# Mutating a nanobody against Mini-ribonuclease 3

Target, Mini-ribonuclease 3 from Bacillota (possibly a single domain): MDNQSLEPRGIKPEESPSLVLAYIGDAVYELAVREYLVQRGMVKVNQLHRTAVKYVRAGAQAKALFSLEDKLSEEEMAVVRRGRNAKSGTPPKGACVLEYRHATALEALIGYLYFKERHERVREIISMAVNEISRQ

Starting nanobody: QVQLQESGGGLVQAGGSLRLSCAASGTIYRIYSSGWYRQAPGKEREFVATIFDDGDTNYADSVKGRFTISRDNAKNTVYLQMNSLKPEDTAVYYCAVLARSGGVNLYWGQGTQVTVSS

Structure prediction before any mutation:
């Protein structure tokens, strides 16, 4: 009897819309950020939420993406370029489309790797992003 | 530090054309994307067009087919060619550049007024 898999069936990440990949990547990235902050001893939920915003906001994600570019494979860069060019929804109030598009690209890359079940690579990418943002 | 200076605005009759320029100066190691935004009186700032470092472009639906964004990498200058102008294009136009100048930051120009008379 097989264990039930949470793995999406019939998903071909290469053929998935970039915004769908980014939708999943957003959740994966935010979970990792919250785990990082809890591991650093942050226990007040309101403080945790406010601190997490520093990592998940579009400007931070754009900076993180640019710090990663020379460490991405050609396959990964193709996902990034497709995600950057996807028609996106309305950016958050006050957000710049330039930053928002690059943030979406990072999330699409994370979602792509997640669906490919490249979990070590997902952790590596997110760790590098978090480290870049923390050095500010 | 990066400074952006817009130019090329002015008064034009409906149906006319203008070309905006945005020159970037200062220490610039890399430009990742450049864009144009506009703000009409009493309205929120809105996206007009962007060009990425690989040459891909994106436009707001309201300007598609009439406006063209381009750039000259040797001059660190981005342009907006505005054709078939309408009174509703009247706004202050702002240049925005996402660039590395040490860290990566979003830089804004001070704006240039475009007025389209009917």
């Amino acid at each position: 009897m097989d264990n039930q898999s949470l793995e999406p069936r019939g998903i071909k990440p290469e053929e998935s819309p970039s915004l769908v990949l980014a939708y999943i990547g957003d959740a994966v990235y935010e979970l990792a950020v919250r785990e990082y902050l809890v591991q650093r001893g942050m226990v007040k939920v309101n403080q945790l939420h406010r601190t997490a915003v520093k990592y998940v906001r579009a400007g931070a994600q754009a900076k993180a993406l640019f710090s990663l570019e020379d460490k991405l494979s050609e396959e990964e860069m193709a996902v990034v370029r497709r995600g950057r060019n996807a028609k996106s929804g309305t950016p958050p109030k006050g957000a710049c489309v330039l930053e928002y598009r690059h943030a979406t690209a990072l999330e699409a890359l994370i979602g792509y790797l997640y669906f490919k079940e490249r979990h070590e690579r997902v952790r590596e990418i997110i760790s590098m992003a978090v480290n870049e943002i923390s050095r500010q | 530090q990066v400074q952006l200076q817009e130019s090329g605005g002015g008064l034009v009759q409906a149906g006319g054309s203008l070309r905006l320029s945005c020159a970037a100066s200062g220490t610039i190691y890399r430009i990742y994307s450049s864009g144009w935004y506009r703000q009409a009186p009493g309205k929120e700032r809105e996206f007009v067009a962007t060009i990425f470092d690989d040459g891909d472009t994106n436009y707001a639906d309201s300007v598609k087919g009439r406006f063209t964004i381009s750039r000259d990498n040797a001059k660190n200058t981005v342009y907006l060619q505005m054709n078939s102008l309408k009174p509703e294009d009247t706004a202050v136009y702002y240049c925005a550049v996402l660039a590395r100048s040490g860290g990566v930051n979003l830089y804004w120009g001070q704006g240039t007024q475009v007025t389209v008379s009917s």

The site was mostly helical. At its centre, target Phe66, Val97, Leu98 and the loop residue Cys96 offered a hydrophobic surface, bordered by Lys63, Glu69 and Glu99 and by a basic, polar patch of Arg84, Asn85, Lys87, Arg101 and His102. The nanobody met the hydrophobic part with CDR1, CDR3 and framework residues, and the basic patch with CDR2.

Numbering is sequential along each chain and follows no antibody scheme. All structures and binding effects here were computed and would need experiments to confirm them. Each mutant was built from and compared with the incumbent, the best design up to that point.

## 1. Phe52 and Val104

With alanine in place of the nanobody's Phe52 and leucine in place of Val104, predicted affinity fell. Phe52 in CDR2 had rested against target Arg84 and Arg101, and Val104 in CDR3 against target Lys63 and Phe66. The mutant had no reliable docking arrangement. Losing the ring or crowding position 104 could each have been responsible, and the starting design stayed.

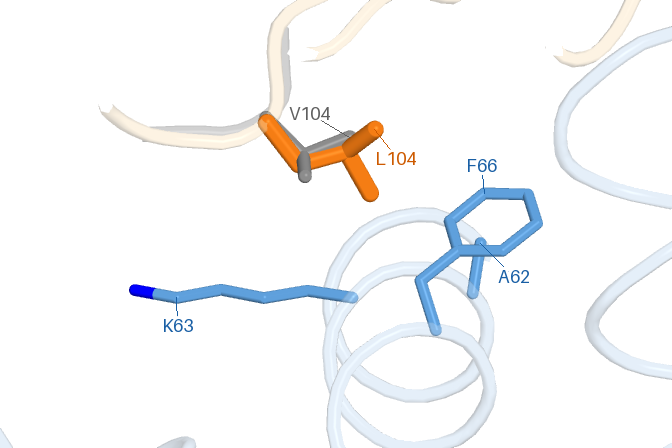
Leucine in place of Val104 near target Ala62, Lys63 and Phe66, with the old side chain gray, the new one orange and the target's residues blue. Each close-up shows one of several predicted models, with close polar atoms joined by dashes; the text follows the consensus of the predictions, so the two can differ.

## 2. Ser33 and Arg100

Phenylalanine in place of the nanobody's Ser33, with isoleucine in place of Arg100, made a poorer predicted binder. Ser33 in CDR1 had sat against target Leu98, while Arg100 in CDR3 only grazed target Phe66. The mutant could not be placed with confidence and was dropped. The ring may have been too large, though the pair left that unresolved.

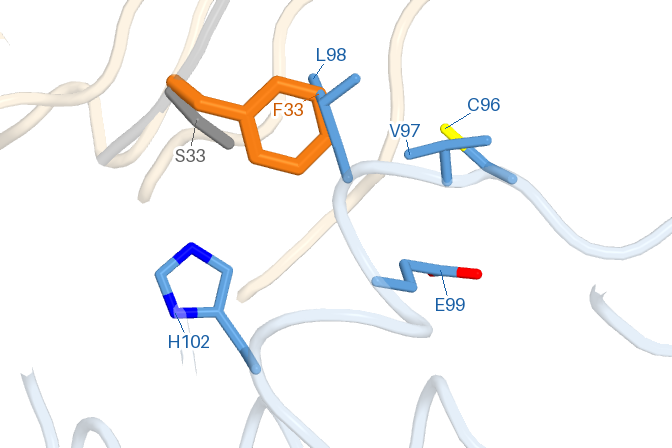
Phenylalanine in place of Ser33, overlaid on the incumbent's pose near target Val97, Leu98 and His102.

## 3. Phe52 and Asn105

Proline in place of the nanobody's Phe52 and aspartate in place of Asn105 sent computed binding down. Phe52 had covered target Arg84 and Arg101, whereas Asn105 in CDR3 only brushed target Lys63. No dependable pose emerged, and neither mutation was kept. Proline removes the aromatic face and restricts the backbone, making it a plausible but unproven cause.

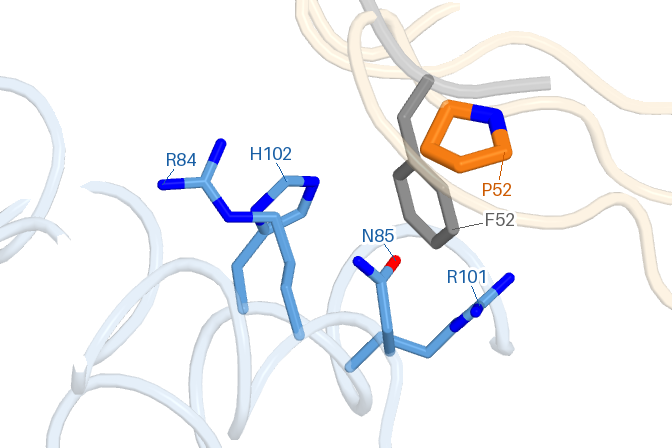
Proline in place of Phe52 beside target Arg84, Asn85, Arg101 and His102.

## 4. Thr50

Valine in place of the nanobody's Thr50 gave a better predicted binder, which became the incumbent. This CDR2 threonine had hardly reached target Leu98, but valine packed against both Val97 and Leu98. Swapping a hydroxyl for a methyl preserves the shape and probably suited these greasy neighbours. The nanobody's Ser33 also gained a hydrogen bond to the backbone of target Leu98, and Leu106 picked up packing on that residue as Tyr37 lost it.

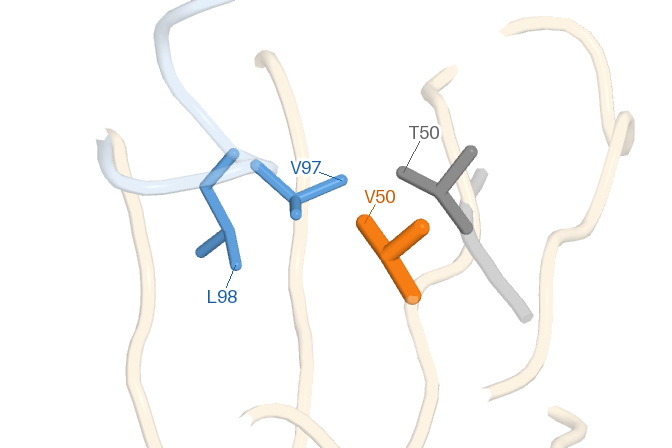
Valine in place of Thr50 next to target Val97 and Leu98.

## 5. Tyr32 and Phe52

Predicted affinity fell steeply with threonine in place of the nanobody's Tyr32 and tyrosine in place of Phe52. Tyr32 in CDR1 had leaned on target Phe66, and Phe52 on target Arg101. The discarded mutant had no convincing pose. Either the missing ring at 32 or the added hydroxyl at 52 might have mattered.

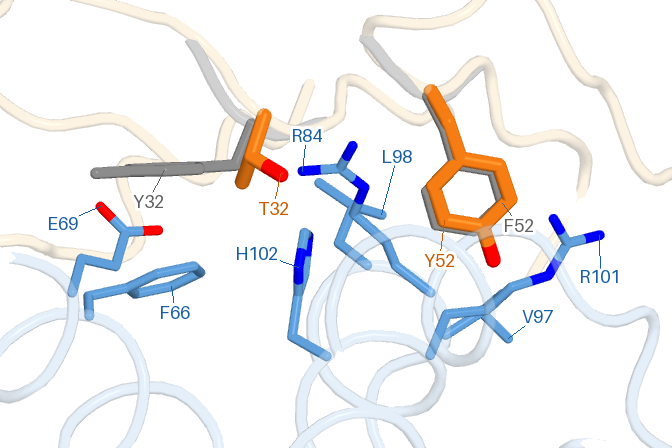
Threonine in place of Tyr32 and tyrosine in place of Phe52, overlaid on the incumbent's pose near target Phe66, Arg84 and Arg101.

## 6. Ser33

Tryptophan in place of the nanobody's Ser33 produced a much poorer predicted binder. Serine had nestled against target Leu98 and hydrogen-bonded to its backbone, while the mutant found no settled position and was rejected. A residue that close to the target's main chain probably had no room for an indole.

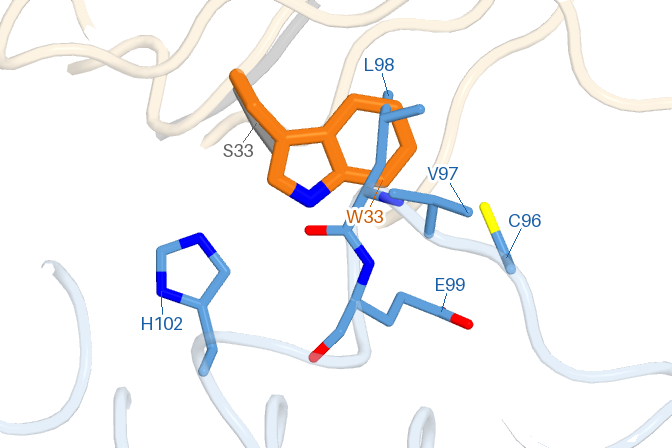
Tryptophan in place of Ser33, overlaid on the incumbent's pose near target Val97, Leu98 and His102.

## 7. Gly103

With aspartate in place of the nanobody's Gly103, computed binding went up. Neither residue at this CDR3 position touched the target consistently, and the nanobody's Asp54 lost a hydrogen bond to target Asn85, so the contacts did not explain the gain. An effect on loop shape or overall charge was possible. The new incumbent carried Val50 and Asp103.

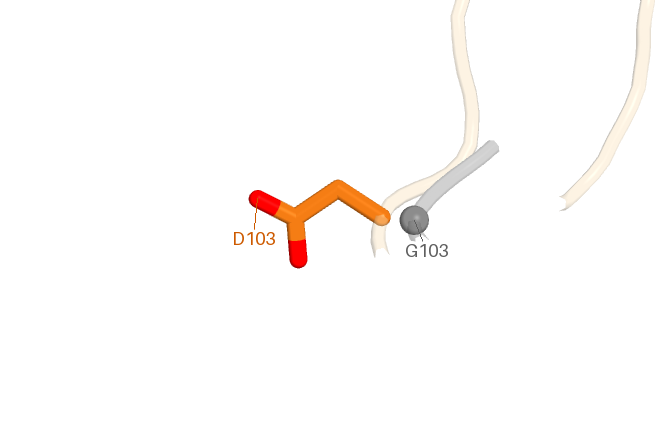
Aspartate in place of Gly103, with no target residue near enough to draw.

## 8. Ser34

Tryptophan in place of the nanobody's Ser34 lowered predicted affinity and was not retained. Both side chains at this CDR1 position merely skimmed target Leu98. The nanobody's Asp54 gained a salt bridge to target Arg84, but Leu106 came off target Leu98. The extra bulk seemed to disturb nearby packing while adding none itself.

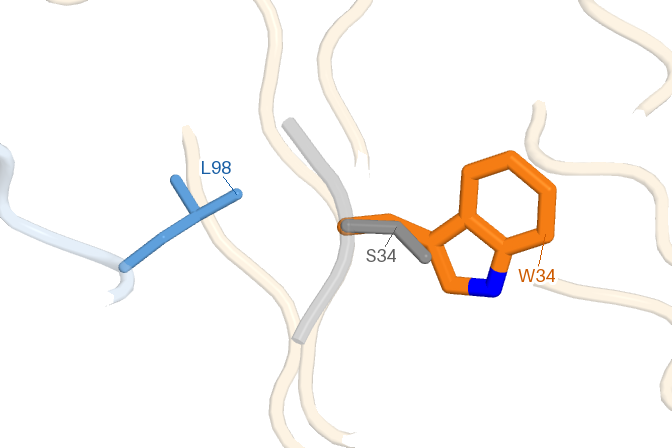
Tryptophan in place of Ser34 near target Leu98.

## 9. Leu106

Lysine in place of the nanobody's Leu106 made a poorer predicted binder, so leucine stayed. This CDR3 residue had packed on target Cys96 and Leu98. Lysine kept the Cys96 contact and formed a salt bridge with target Glu99, but left Leu98. The ion pair, which has to compete with water, apparently did not repay the lost hydrophobic contact.

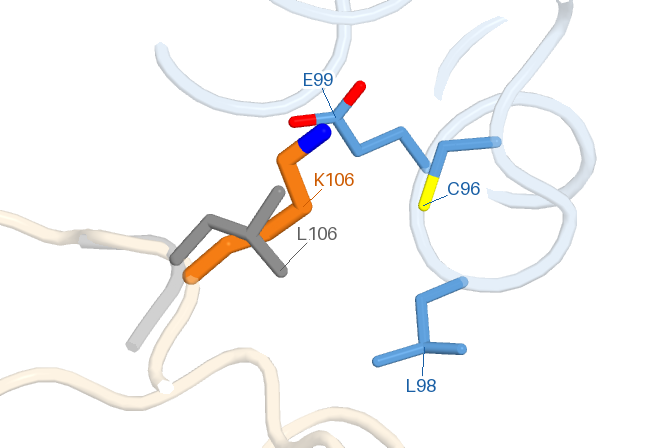
Lysine in place of Leu106 among target Cys96, Leu98 and Glu99.

## 10. Val104

Computed binding went down sharply with lysine in place of the nanobody's Val104. Valine had packed on target Phe66, whereas lysine held no lasting contact. The nanobody's Ser33 also lost its hydrogen bond, and Val50 slipped off target Val97. CDR2 gained contacts with target Arg84 and Asn85 while losing a salt bridge to Lys87. Valine, which was kept, looked like a hydrophobic anchor that a flexible, charged chain could not replace.

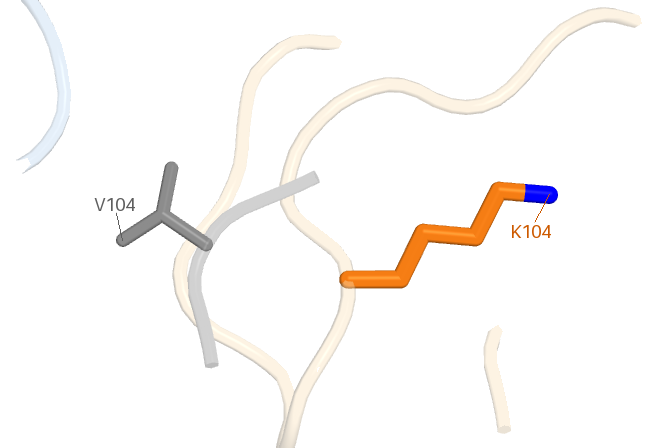
Lysine in place of Val104, with the incumbent overlaid on the mutant's pose and no target residue near enough to draw.

## 11. Ser33

Methionine in place of the nanobody's Ser33 cut predicted affinity heavily and was discarded. Where serine had packed and hydrogen-bonded at target Leu98, methionine left the complex without a trustworthy pose. Even a flexible, unbranched side chain seemed too big here.

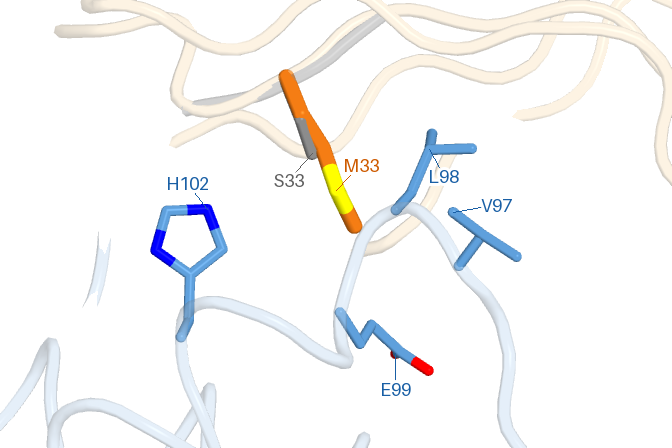
Methionine in place of Ser33, overlaid on the incumbent's pose near target Val97, Leu98 and His102.

## 12. Asp56 and Thr57

Glutamate in place of the nanobody's Asp56 and lysine in place of Thr57 left computed binding about level. Asp56 in CDR2 had formed salt bridges with target Lys87 and Arg101, while glutamate lay against Asn85 instead. Thr57's faint contact with Arg101 disappeared. The nanobody's Tyr37 and Leu106 gained packing on target Cys96 and Glu99, respectively. The salt bridges were perhaps dispensable, or their loss was offset, and the incumbent stood.

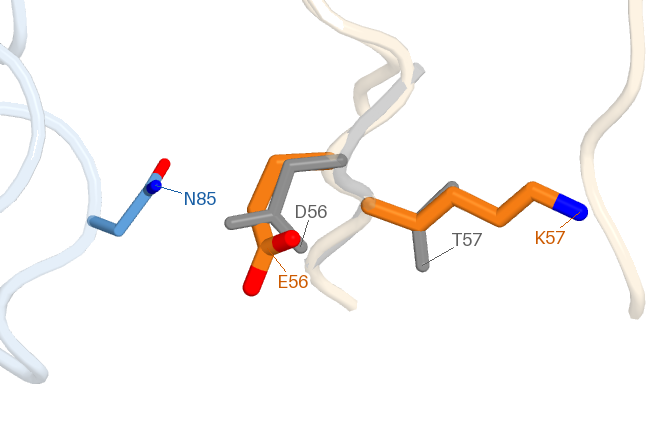
Glutamate in place of Asp56 and lysine in place of Thr57 near target Asn85, with the incumbent overlaid on the mutant's pose.

## 13. Ser33

Phenylalanine in place of the nanobody's Ser33, this time alone, gave a far poorer predicted binder. Serine's close fit against target Leu98 gave way to an uncertain pose, and the mutant was set aside. The ring was thus damaging by itself, supporting crowding as an explanation for mutant 2.

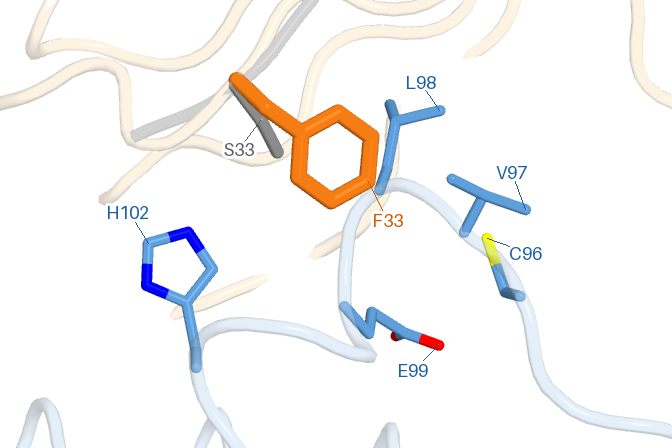
Phenylalanine in place of Ser33, overlaid on the incumbent's pose near target Cys96, Leu98 and Glu99.

## 14. Tyr32 and Ser34

With serine in place of the nanobody's Tyr32 and isoleucine in place of Ser34, predicted affinity fell. Tyrosine had packed on target Phe66 and His102; serine still touched Phe66 and hydrogen-bonded to His102. Position 34 remained marginal to target Leu98. The nanobody shifted, with Arg30 and Tyr37 gaining contacts while Ser33 lost its hydrogen bond and Val50 left target Val97. Either mutation could have unsettled the fit, and neither was kept.

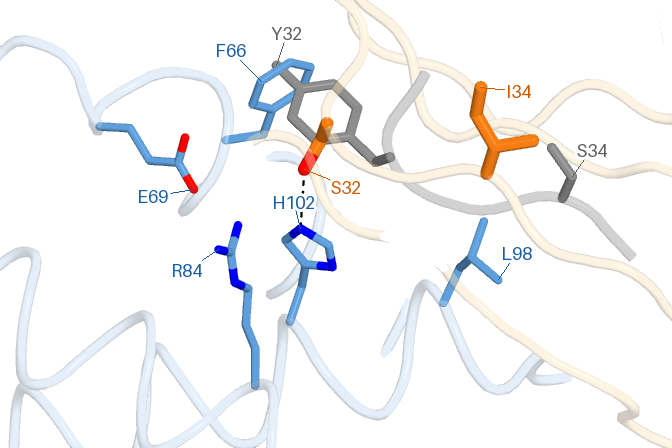
Serine in place of Tyr32 and isoleucine in place of Ser34 near target Phe66, Leu98 and His102.

## 15. Ser33 and Asp56

Alanine in place of the nanobody's Ser33 and asparagine in place of Asp56 raised predicted affinity, and both were kept. Alanine still packed on target Leu98, without serine's hydrogen bond. Asparagine gave up the salt bridges to target Lys87 and Arg101 and settled against Asn85.

The nanobody's Phe52 gained packing on target Arg84 and His102, Tyr37 reached target Cys96, and Arg30 moved away from the like charge of target Arg84. Meanwhile, Val50 left target Val97 and the nanobody's own Leu98 left target Glu99. The surfaces may have fitted better overall, but neither mutation could be credited alone.

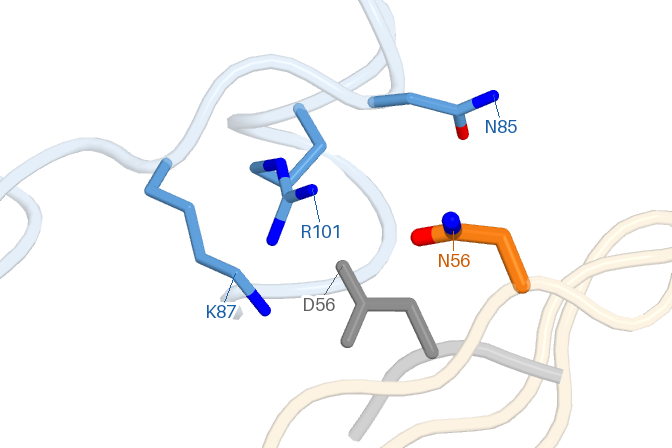
Asparagine in place of Asp56 near target Asn85, Lys87 and Arg101.

## What the target wants from a binder

The best design carried Ala33, Val50, Asn56 and Asp103. It was a much better predicted binder than the start, with moderate confidence in its modelled interface.

Final nanobody: QVQLQESGGGLVQAGGSLRLSCAASGTIYRIYASGWYRQAPGKEREFVAVIFDDGNTNYADSVKGRFTISRDNAKNTVYLQMNSLKPEDTAVYYCAVLARSGDVNLYWGQGTQVTVSS

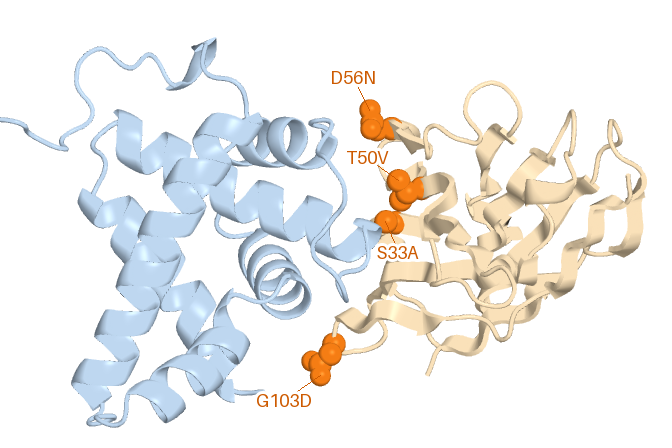
The final complex, with the target pale blue, the nanobody pale orange and the side chains that differ from the start as orange spheres.

The predictions favored snug hydrophobic coverage of the site's centre. The nanobody's Ala33, Val50, Leu98 and Leu106 surrounded target Leu98, while its Tyr32, Leu98 and Val104 covered target Phe66. Framework Tyr37 and Phe47 engaged target Cys96 and Val97. Position 33 needed to stay small, 50 preferred valine to threonine, and 104 and 106 preferred their aliphatic residues to lysine.

At the basic patch, nanobody Phe52 lay against target Arg84, Arg101 and His102, while Asp53 and Asp54 paired with Arg84. Keeping Phe52 and Tyr32 looked prudent, although both were only replaced alongside other mutations. Position 56 accepted a neutral amide, and aspartate at 103 helped without a steady contact. Untested salt bridges joined nanobody Arg30 to target Glu69 and nanobody Glu44 to target Lys93.

The predictions argued against bulk at 33 or 34, and against giving up central hydrophobic packing for a charged side chain, even one that made a salt bridge.